The target is methylated-DNA--protein-cysteine methyltransferase from Betaproteobacteria.

Target sequence: MPRPDQYPEYQAVIATPVGPIGLAADGDVLVRLDFLPESLPLRPTQSAILREVERQLHAWFADPDVVFDIPWRADGSPHQQRVWQAIYAIGVGKTRTYAEIAHEVGSVARAVGGACGMNPIPIIIPCHRVVAANGLGGFNANRNGRDWLPIKRWLLTHEMQDLFAGESRGA

Starting minibinder: SKERLLGYRIRDDEGKRYDINIPYSGGKFQLAAYGEAVDSDKYDSIDALLALFDRFMASFGFSEALRAAYVRSLRAILERALR

Folding the sequences together gives this model.
């Protein structure tokens, strides 16, 4: 049984199909979204912005075509900012490779992978849409005690349901 | 100084979405839409960035009332981000 005070940095912890998600805001801006261990208890919030994030996340988990309009802030270096900006532009049901992002932002694939791993608000900045040329990617990052690869696979499968029904979509 | 990226989706009067990013580095802001800089300049004041933001929205036909609301909202976000 997880202890509620093990993760004090999250103002909300919500249940989702990929397990508990921890959320944090700074004023009216989302600044953290983390995948948490399944054992972690839920934490409701009175924050208006985080209640809206929860609503949009549940809507998106029900329908991957839902577009998030939550304002967010991601603290990071100019290189991280260029990578996250490029990732943010990838549409639902589409992917790009680490090498393609690297070419666009004047970087290299390994550094792009590092920036993806440092993404503070996955899903909203959709780093799951960045893949290797021959699969989901060589990164099997542990996030707060969670293996990222099964989560990434779930998120991509969720978004690509229409592609499996009739047409393939290229990156 | 602080290093951060803001993301924001805005909608015009007909509901069409615009993806906005505001990188901040080295004490300067840049305005980007759909992953591309709106102009080549970088701005060291919130007022200058908001003036560009207002012109961007005007160029896409946002009403004056809607532009004023988005400018007010983004100003509050930017001022908090620099505290």

All structures and binding effects described here are predicted by computation, and none has been measured.

## Candidate 1: position 24

The first candidate has histidine in place of Tyr24, on the binder's second strand, where the backbone hydrogen-bonds to the target's Gln81. Should this substitution be made, recognition of the target is predicted to deteriorate sharply. His24 keeps the hydrogen bond, so the contacts do not explain the loss. The starting design remains the incumbent, the best design so far.

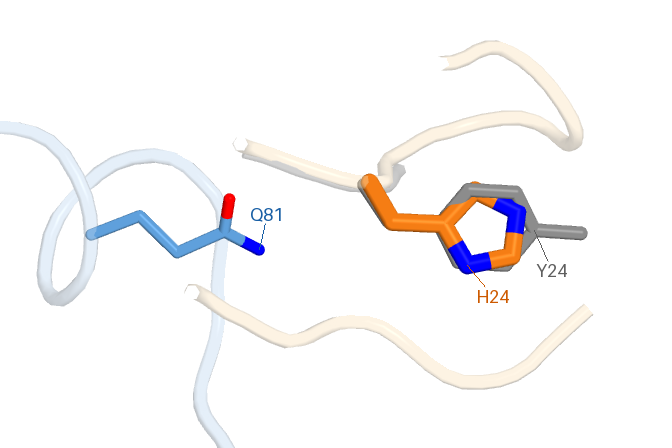
Histidine in place of Tyr24 near the target's Gln81, with the old side chain gray, the new one orange and the target's residues blue. These views use one predicted model apiece and draw its polar contacts as dashes; only those that persist from model to model count as bonds in the text.

## Candidate 2: position 35

Next comes lysine in place of Gly35, a binder loop residue that grazes the target's Gln85. With this substitution, the modelled association deteriorates greatly, and the incumbent stays. No reliable bound arrangement emerges. The loop may need glycine's flexibility, or may lack room for a long side chain.

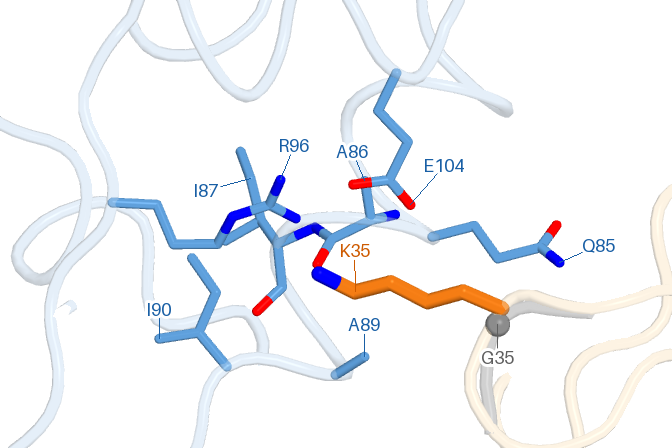
Lysine in place of Gly35, laid onto the incumbent's pose near the target's Gln85, Ala86 and Ala89.

## Candidate 3: position 3

Threonine goes in place of Glu3, a binder loop residue whose backbone hydrogen-bonds to that of the target's Gly76. This variant is expected to associate far less readily than the incumbent, and is dropped. Its placement on the target is uncertain. Threonine branches close to the backbone, which may disfavor the conformation this loop needs.

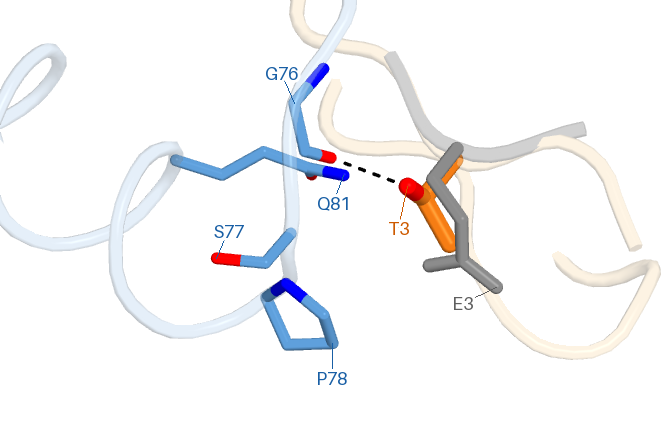
Threonine in place of Glu3, beside the target's Gly76, Ser77 and Pro78.

## Candidate 4: position 80

Here serine stands in place of Arg80, which reaches from the binder's second helix to lie against the target's Asp26 and Gly27, forming a salt bridge with the aspartate. Predicted binding holds steady versus the incumbent, which is retained. Ser80 only brushes those residues, and the binder's Arg9 loses its packing against the target's Asp69. The salt bridge appears dispensable, perhaps because water competes for both charges.

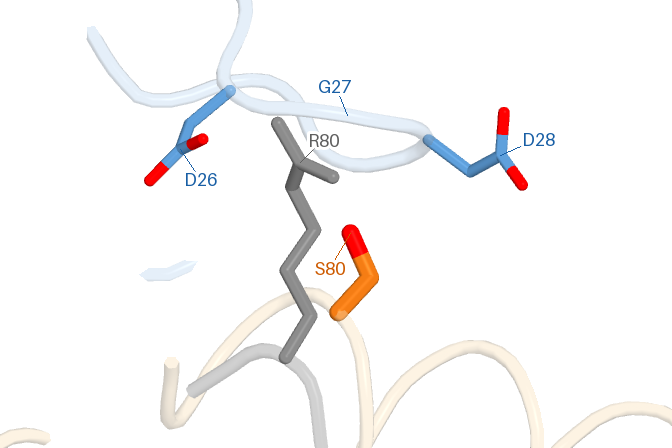
Serine in place of Arg80, near the target's Asp26, Gly27 and Asp28.

## Candidate 5: position 11

Consider methionine in place of Arg11, a residue of the binder's first strand that forms a salt bridge with the target's Asp69. Basically, this pushes predicted binding downward, so the arginine stays. Met11 scarcely reaches Asp69, and the target's Tyr88 now rests against the binder's Asp19 instead of Arg9. The likely cost is the lost charge pair, which a neutral side chain cannot supply.

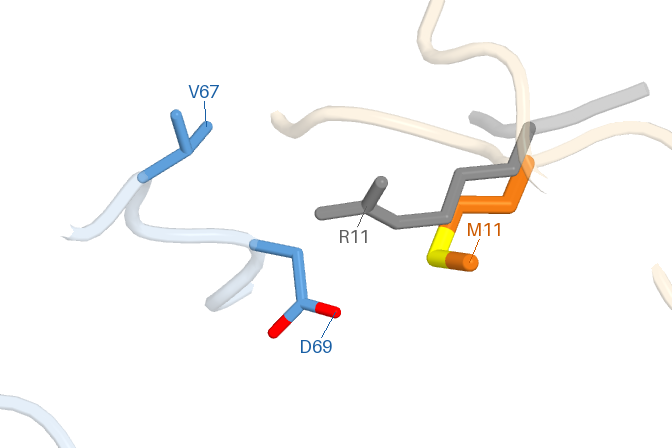
Methionine in place of Arg11, with the target's Val67 and Asp69.

## Candidate 6: position 7

This candidate carries tyrosine in place of Gly7, where the binder's first strand makes a backbone-to-backbone hydrogen bond with the target's Trp72. Computed affinity falls far below the incumbent's, and the substitution is discarded. The complex cannot be modelled with confidence. Paired strands must approach closely, and a bulky ring here plausibly holds them apart.

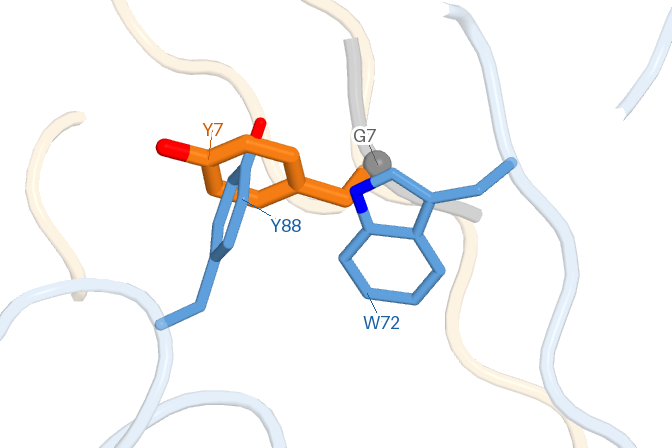
Tyrosine in place of Gly7, superimposed on the incumbent's pose beside the target's Trp72 and Tyr88.

## Candidate 7: position 4

Glutamate in place of Arg4 reverses a charge on the binder's first strand. The arginine lies against the target's Arg73 and Asp75, sharing the charge of the former and forming a salt bridge with the latter. Should this reversal be made, predicted recognition continues essentially unaltered, and the incumbent stands.

Glu4 now bridges to Arg73 but sits near the like charge of Asp75, so one mix of attraction and repulsion seems to replace another. The binder's Glu3 also gains contact with the target's Pro78, while the binder's Leu6 loses its packing against Arg73.

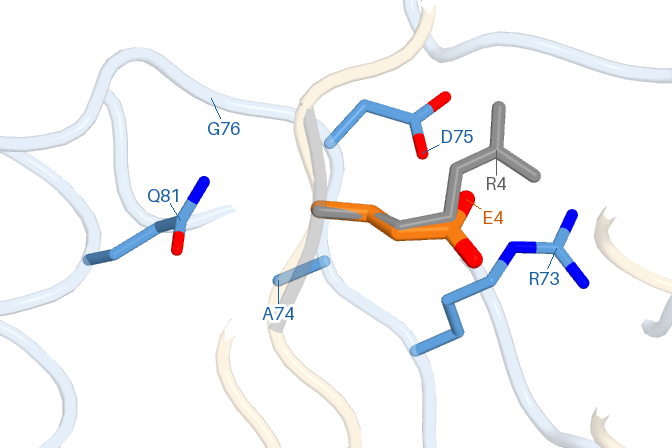
Glutamate in place of Arg4, beside the target's Arg73, Ala74 and Asp75.

## Candidate 8: position 5

Now take threonine in place of Leu5. This first-strand leucine nestles among the target's Trp72, Gln81, Trp84 and Gln85, and pairs its backbone with that of the target's Ala74. With threonine, the predicted association deteriorates severely, so the incumbent is kept. No dependable binding geometry is found. A shorter, more polar side chain probably cannot fill the hydrophobic space by the tryptophans.

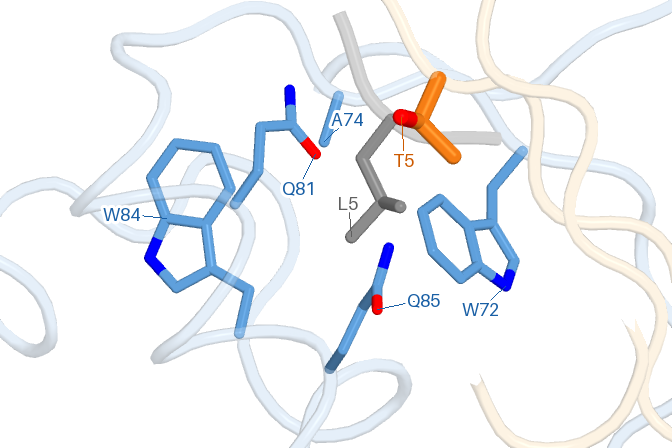
Threonine in place of Leu5, among the target's Trp72, Ala74, Gln81, Trp84 and Gln85.

## Candidate 9: position 32

On the binder's third strand, phenylalanine goes in place of Ala32, which has only glancing contact with the target's Gln85. The variant is predicted to associate more readily than the incumbent, and replaces it. Phe32 still only skims Gln85, although the binder's Arg9 gains a hydrogen bond to the target's Tyr88. Direct contact explains little, but the larger hydrophobic side chain may help settle the binder's sheet.

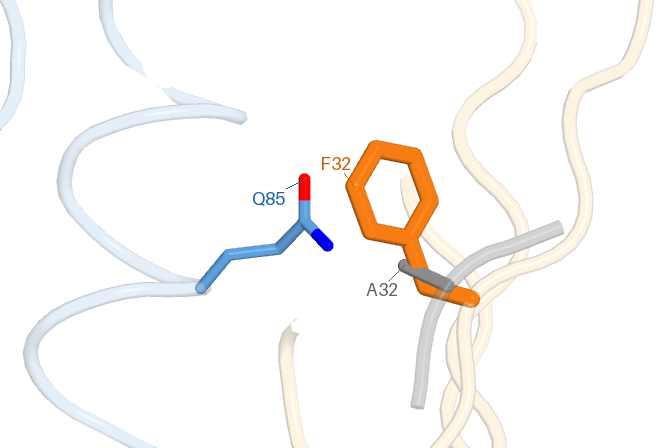
Phenylalanine in place of Ala32, near the target's Gln85.

## Candidate 10: position 25

With Phe32 carried forward, valine goes in place of Ser25, a second-strand residue just within reach of the target's Pro78 and Gln81. Modelled binding holds level with the incumbent's, and the serine stays. Val25 does settle against Pro78, a reasonable nonpolar pairing, but the added contact apparently contributes little.

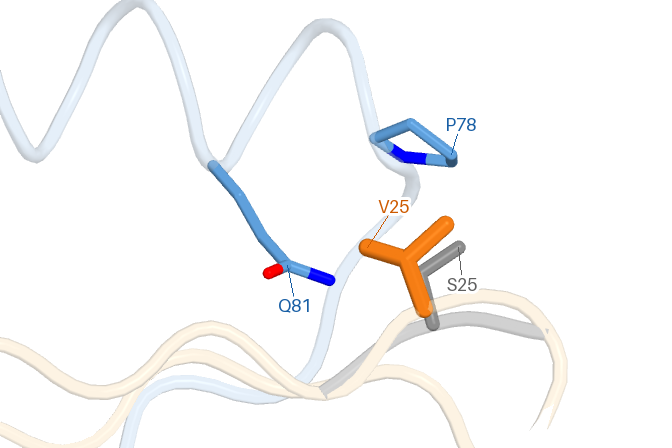
Valine in place of Ser25, with the target's Pro78 and Gln81.

## Candidate 11: position 3

This time lysine stands in place of Glu3, which in the incumbent both bonds to the backbone of the target's Gly76 and leans on Pro78. In short, the substitution moves expected binding downward, and it is not kept. Lys3 preserves the backbone bond but gives up the Pro78 contact. Positive charge may be unwelcome here, though the contacts do not establish the cause.

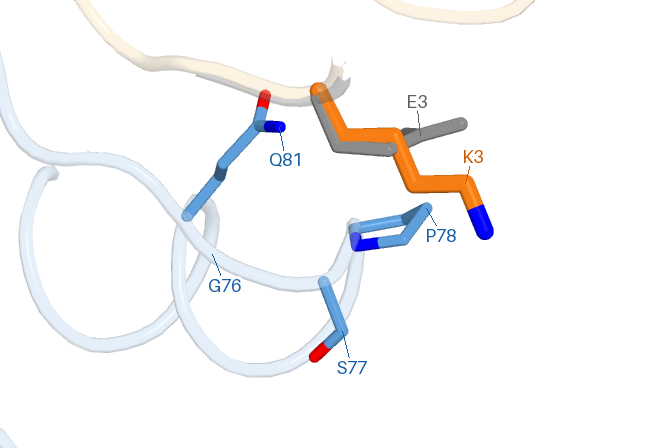
Lysine in place of Glu3, near the target's Gly76, Ser77 and Pro78.

## Candidate 12: position 4

Alanine in place of Arg4 shortens the binder side chain that pairs with the target's Asp75 and lies close to its Arg73. Computed affinity goes up, and this candidate becomes the incumbent. Ala4 touches both target residues, with neither the salt bridge nor the repulsion. Since arginine and glutamate each meet a like charge here, a small neutral residue may suit this mixed surface better.

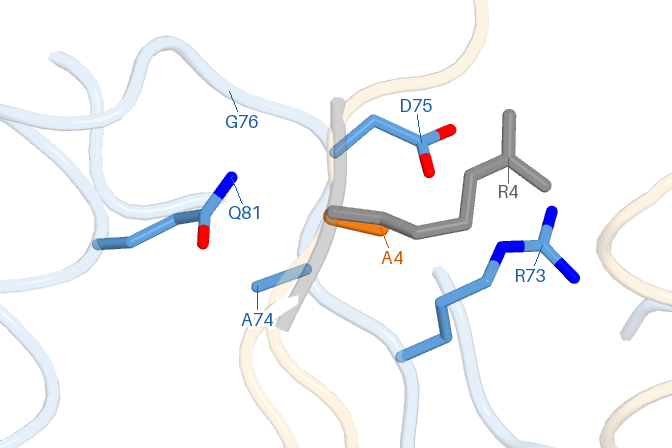
Alanine in place of Arg4, beside the target's Arg73, Ala74 and Asp75.

## Candidate 13: position 9

Building on Ala4 and Phe32, this candidate has proline in place of Arg9. That first-strand arginine rests on the target's Val67 and hydrogen-bonds to its Tyr88 and the backbone of its Phe68. Should proline be introduced, recognition is predicted to improve, making this the new incumbent.

Pro9 fits against the target's Asp69 and Ile70. Meanwhile the binder's Arg17 takes over the bond to Phe68 and adds a salt bridge with Asp69. The gain may come from proline's compact, rigid ring, from the new role of Arg17, or from both.

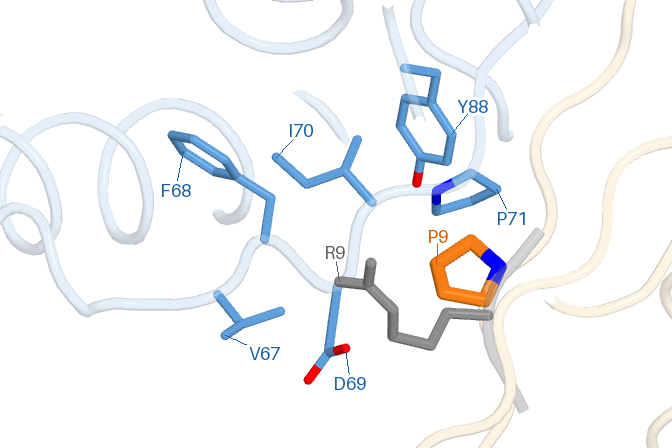
Proline in place of Arg9, with the target's Val67, Phe68, Asp69, Ile70 and Tyr88.

## Candidate 14: position 23

Next is tyrosine in place of Pro23, which lightly touches the target's Gln81 from the binder's second strand. With tyrosine, the modelled association deteriorates, and the incumbent remains. Tyr23 nevertheless lies against the target's Gln81, Arg82 and Gln85. The added contact does not account for the decline; proline may maintain a local backbone shape that matters more.

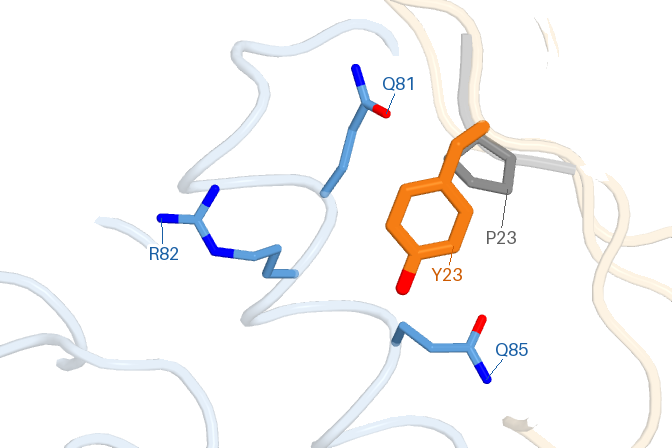
Tyrosine in place of Pro23, beside the target's Gln81, Arg82 and Gln85.

## Candidate 15: position 32

Leucine goes in place of Phe32, which in the current incumbent sits against the target's Gln85. This variant is expected to associate about as readily as the incumbent, so phenylalanine is retained. Leu32 keeps the contact, and the binder's Asn21 gains packing and a hydrogen bond with Gln85. The position seems to favor hydrophobic bulk without requiring an aromatic ring.

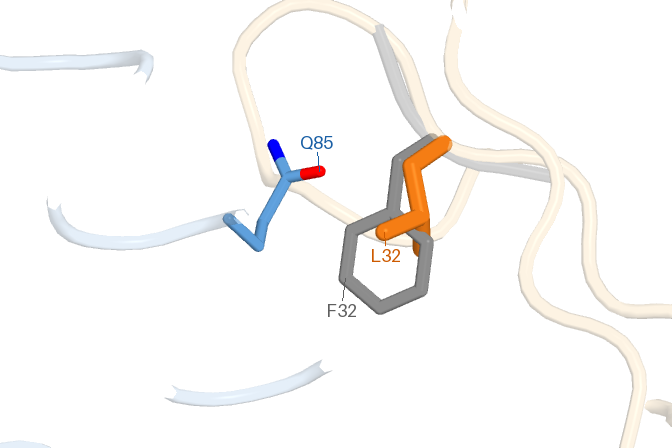
Leucine in place of Phe32, next to the target's Gln85.

## Candidate 16: position 3

Here asparagine stands in place of Glu3, the binder residue that bonds to the target's Gly76 backbone and touches Pro78. Predicted binding holds steady, leaving the incumbent unchanged. Asn3 keeps the backbone bond, while contact with Pro78 passes to the binder's Ser25. Negative charge thus appears unnecessary, and threonine and lysine may suffer from branching and positive charge respectively, though each is tested in a different background.

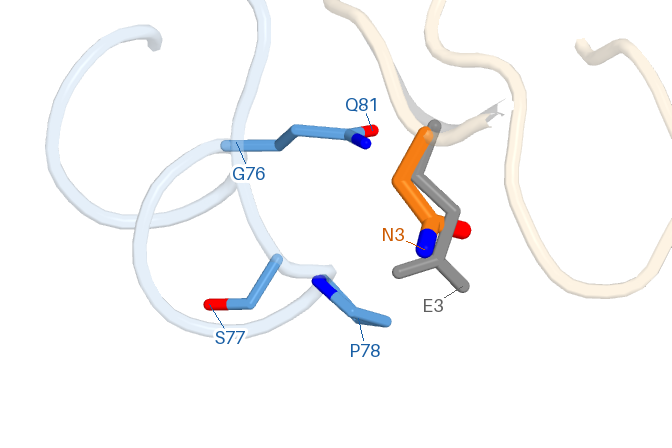
Asparagine in place of Glu3, with the target's Gly76, Ser77 and Pro78.

## What the predictions favor

The best design overall is candidate 13, with alanine in place of Arg4, proline in place of Arg9 and phenylalanine in place of Ala32. It is predicted to bind far better than the start, and its interface is modelled with confidence.

Final sequence: SKEALLGYPIRDDEGKRYDINIPYSGGKFQLFAYGEAVDSDKYDSIDALLALFDRFMASFGFSEALRAAYVRSLRAILERALR

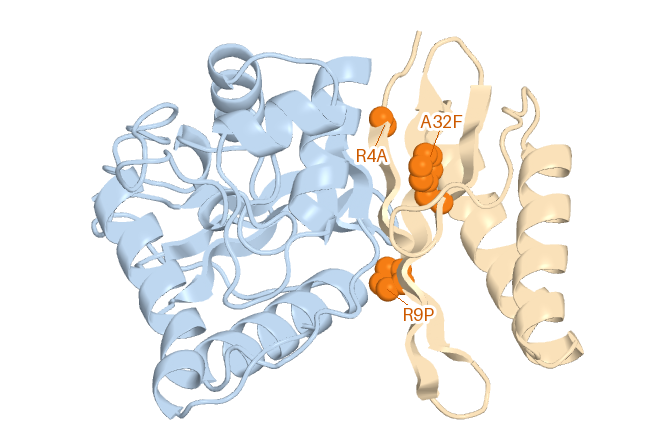
The whole final complex, with the target pale blue, the binder pale orange and the side chains that differ from the start as orange spheres.

The predictions favor a binder that pairs its backbone with the target's, through binder positions 3, 5 and 7 and target residues Gly76, Ala74 and Trp72. Along this stretch they favor glutamate or asparagine at 3, a small neutral residue at 4, leucine at 5 against the target's tryptophans, glycine at 7 and proline at 9. Binder arginines at 11 and 17 complement the target's Asp69, and a large hydrophobic residue suits position 32. The salt bridge from the binder's Arg80 seems optional, and position 25 accepts serine or valine.

The predictions argue most strongly against threonine at binder position 3 or 5, tyrosine at 7, histidine at 24 and lysine at 35. They also disfavor lysine at 3, methionine at 11 and tyrosine at 23. Overall, they favor preserving the close strand pairing and the residues that may shape the binder over simply adding contact with the target.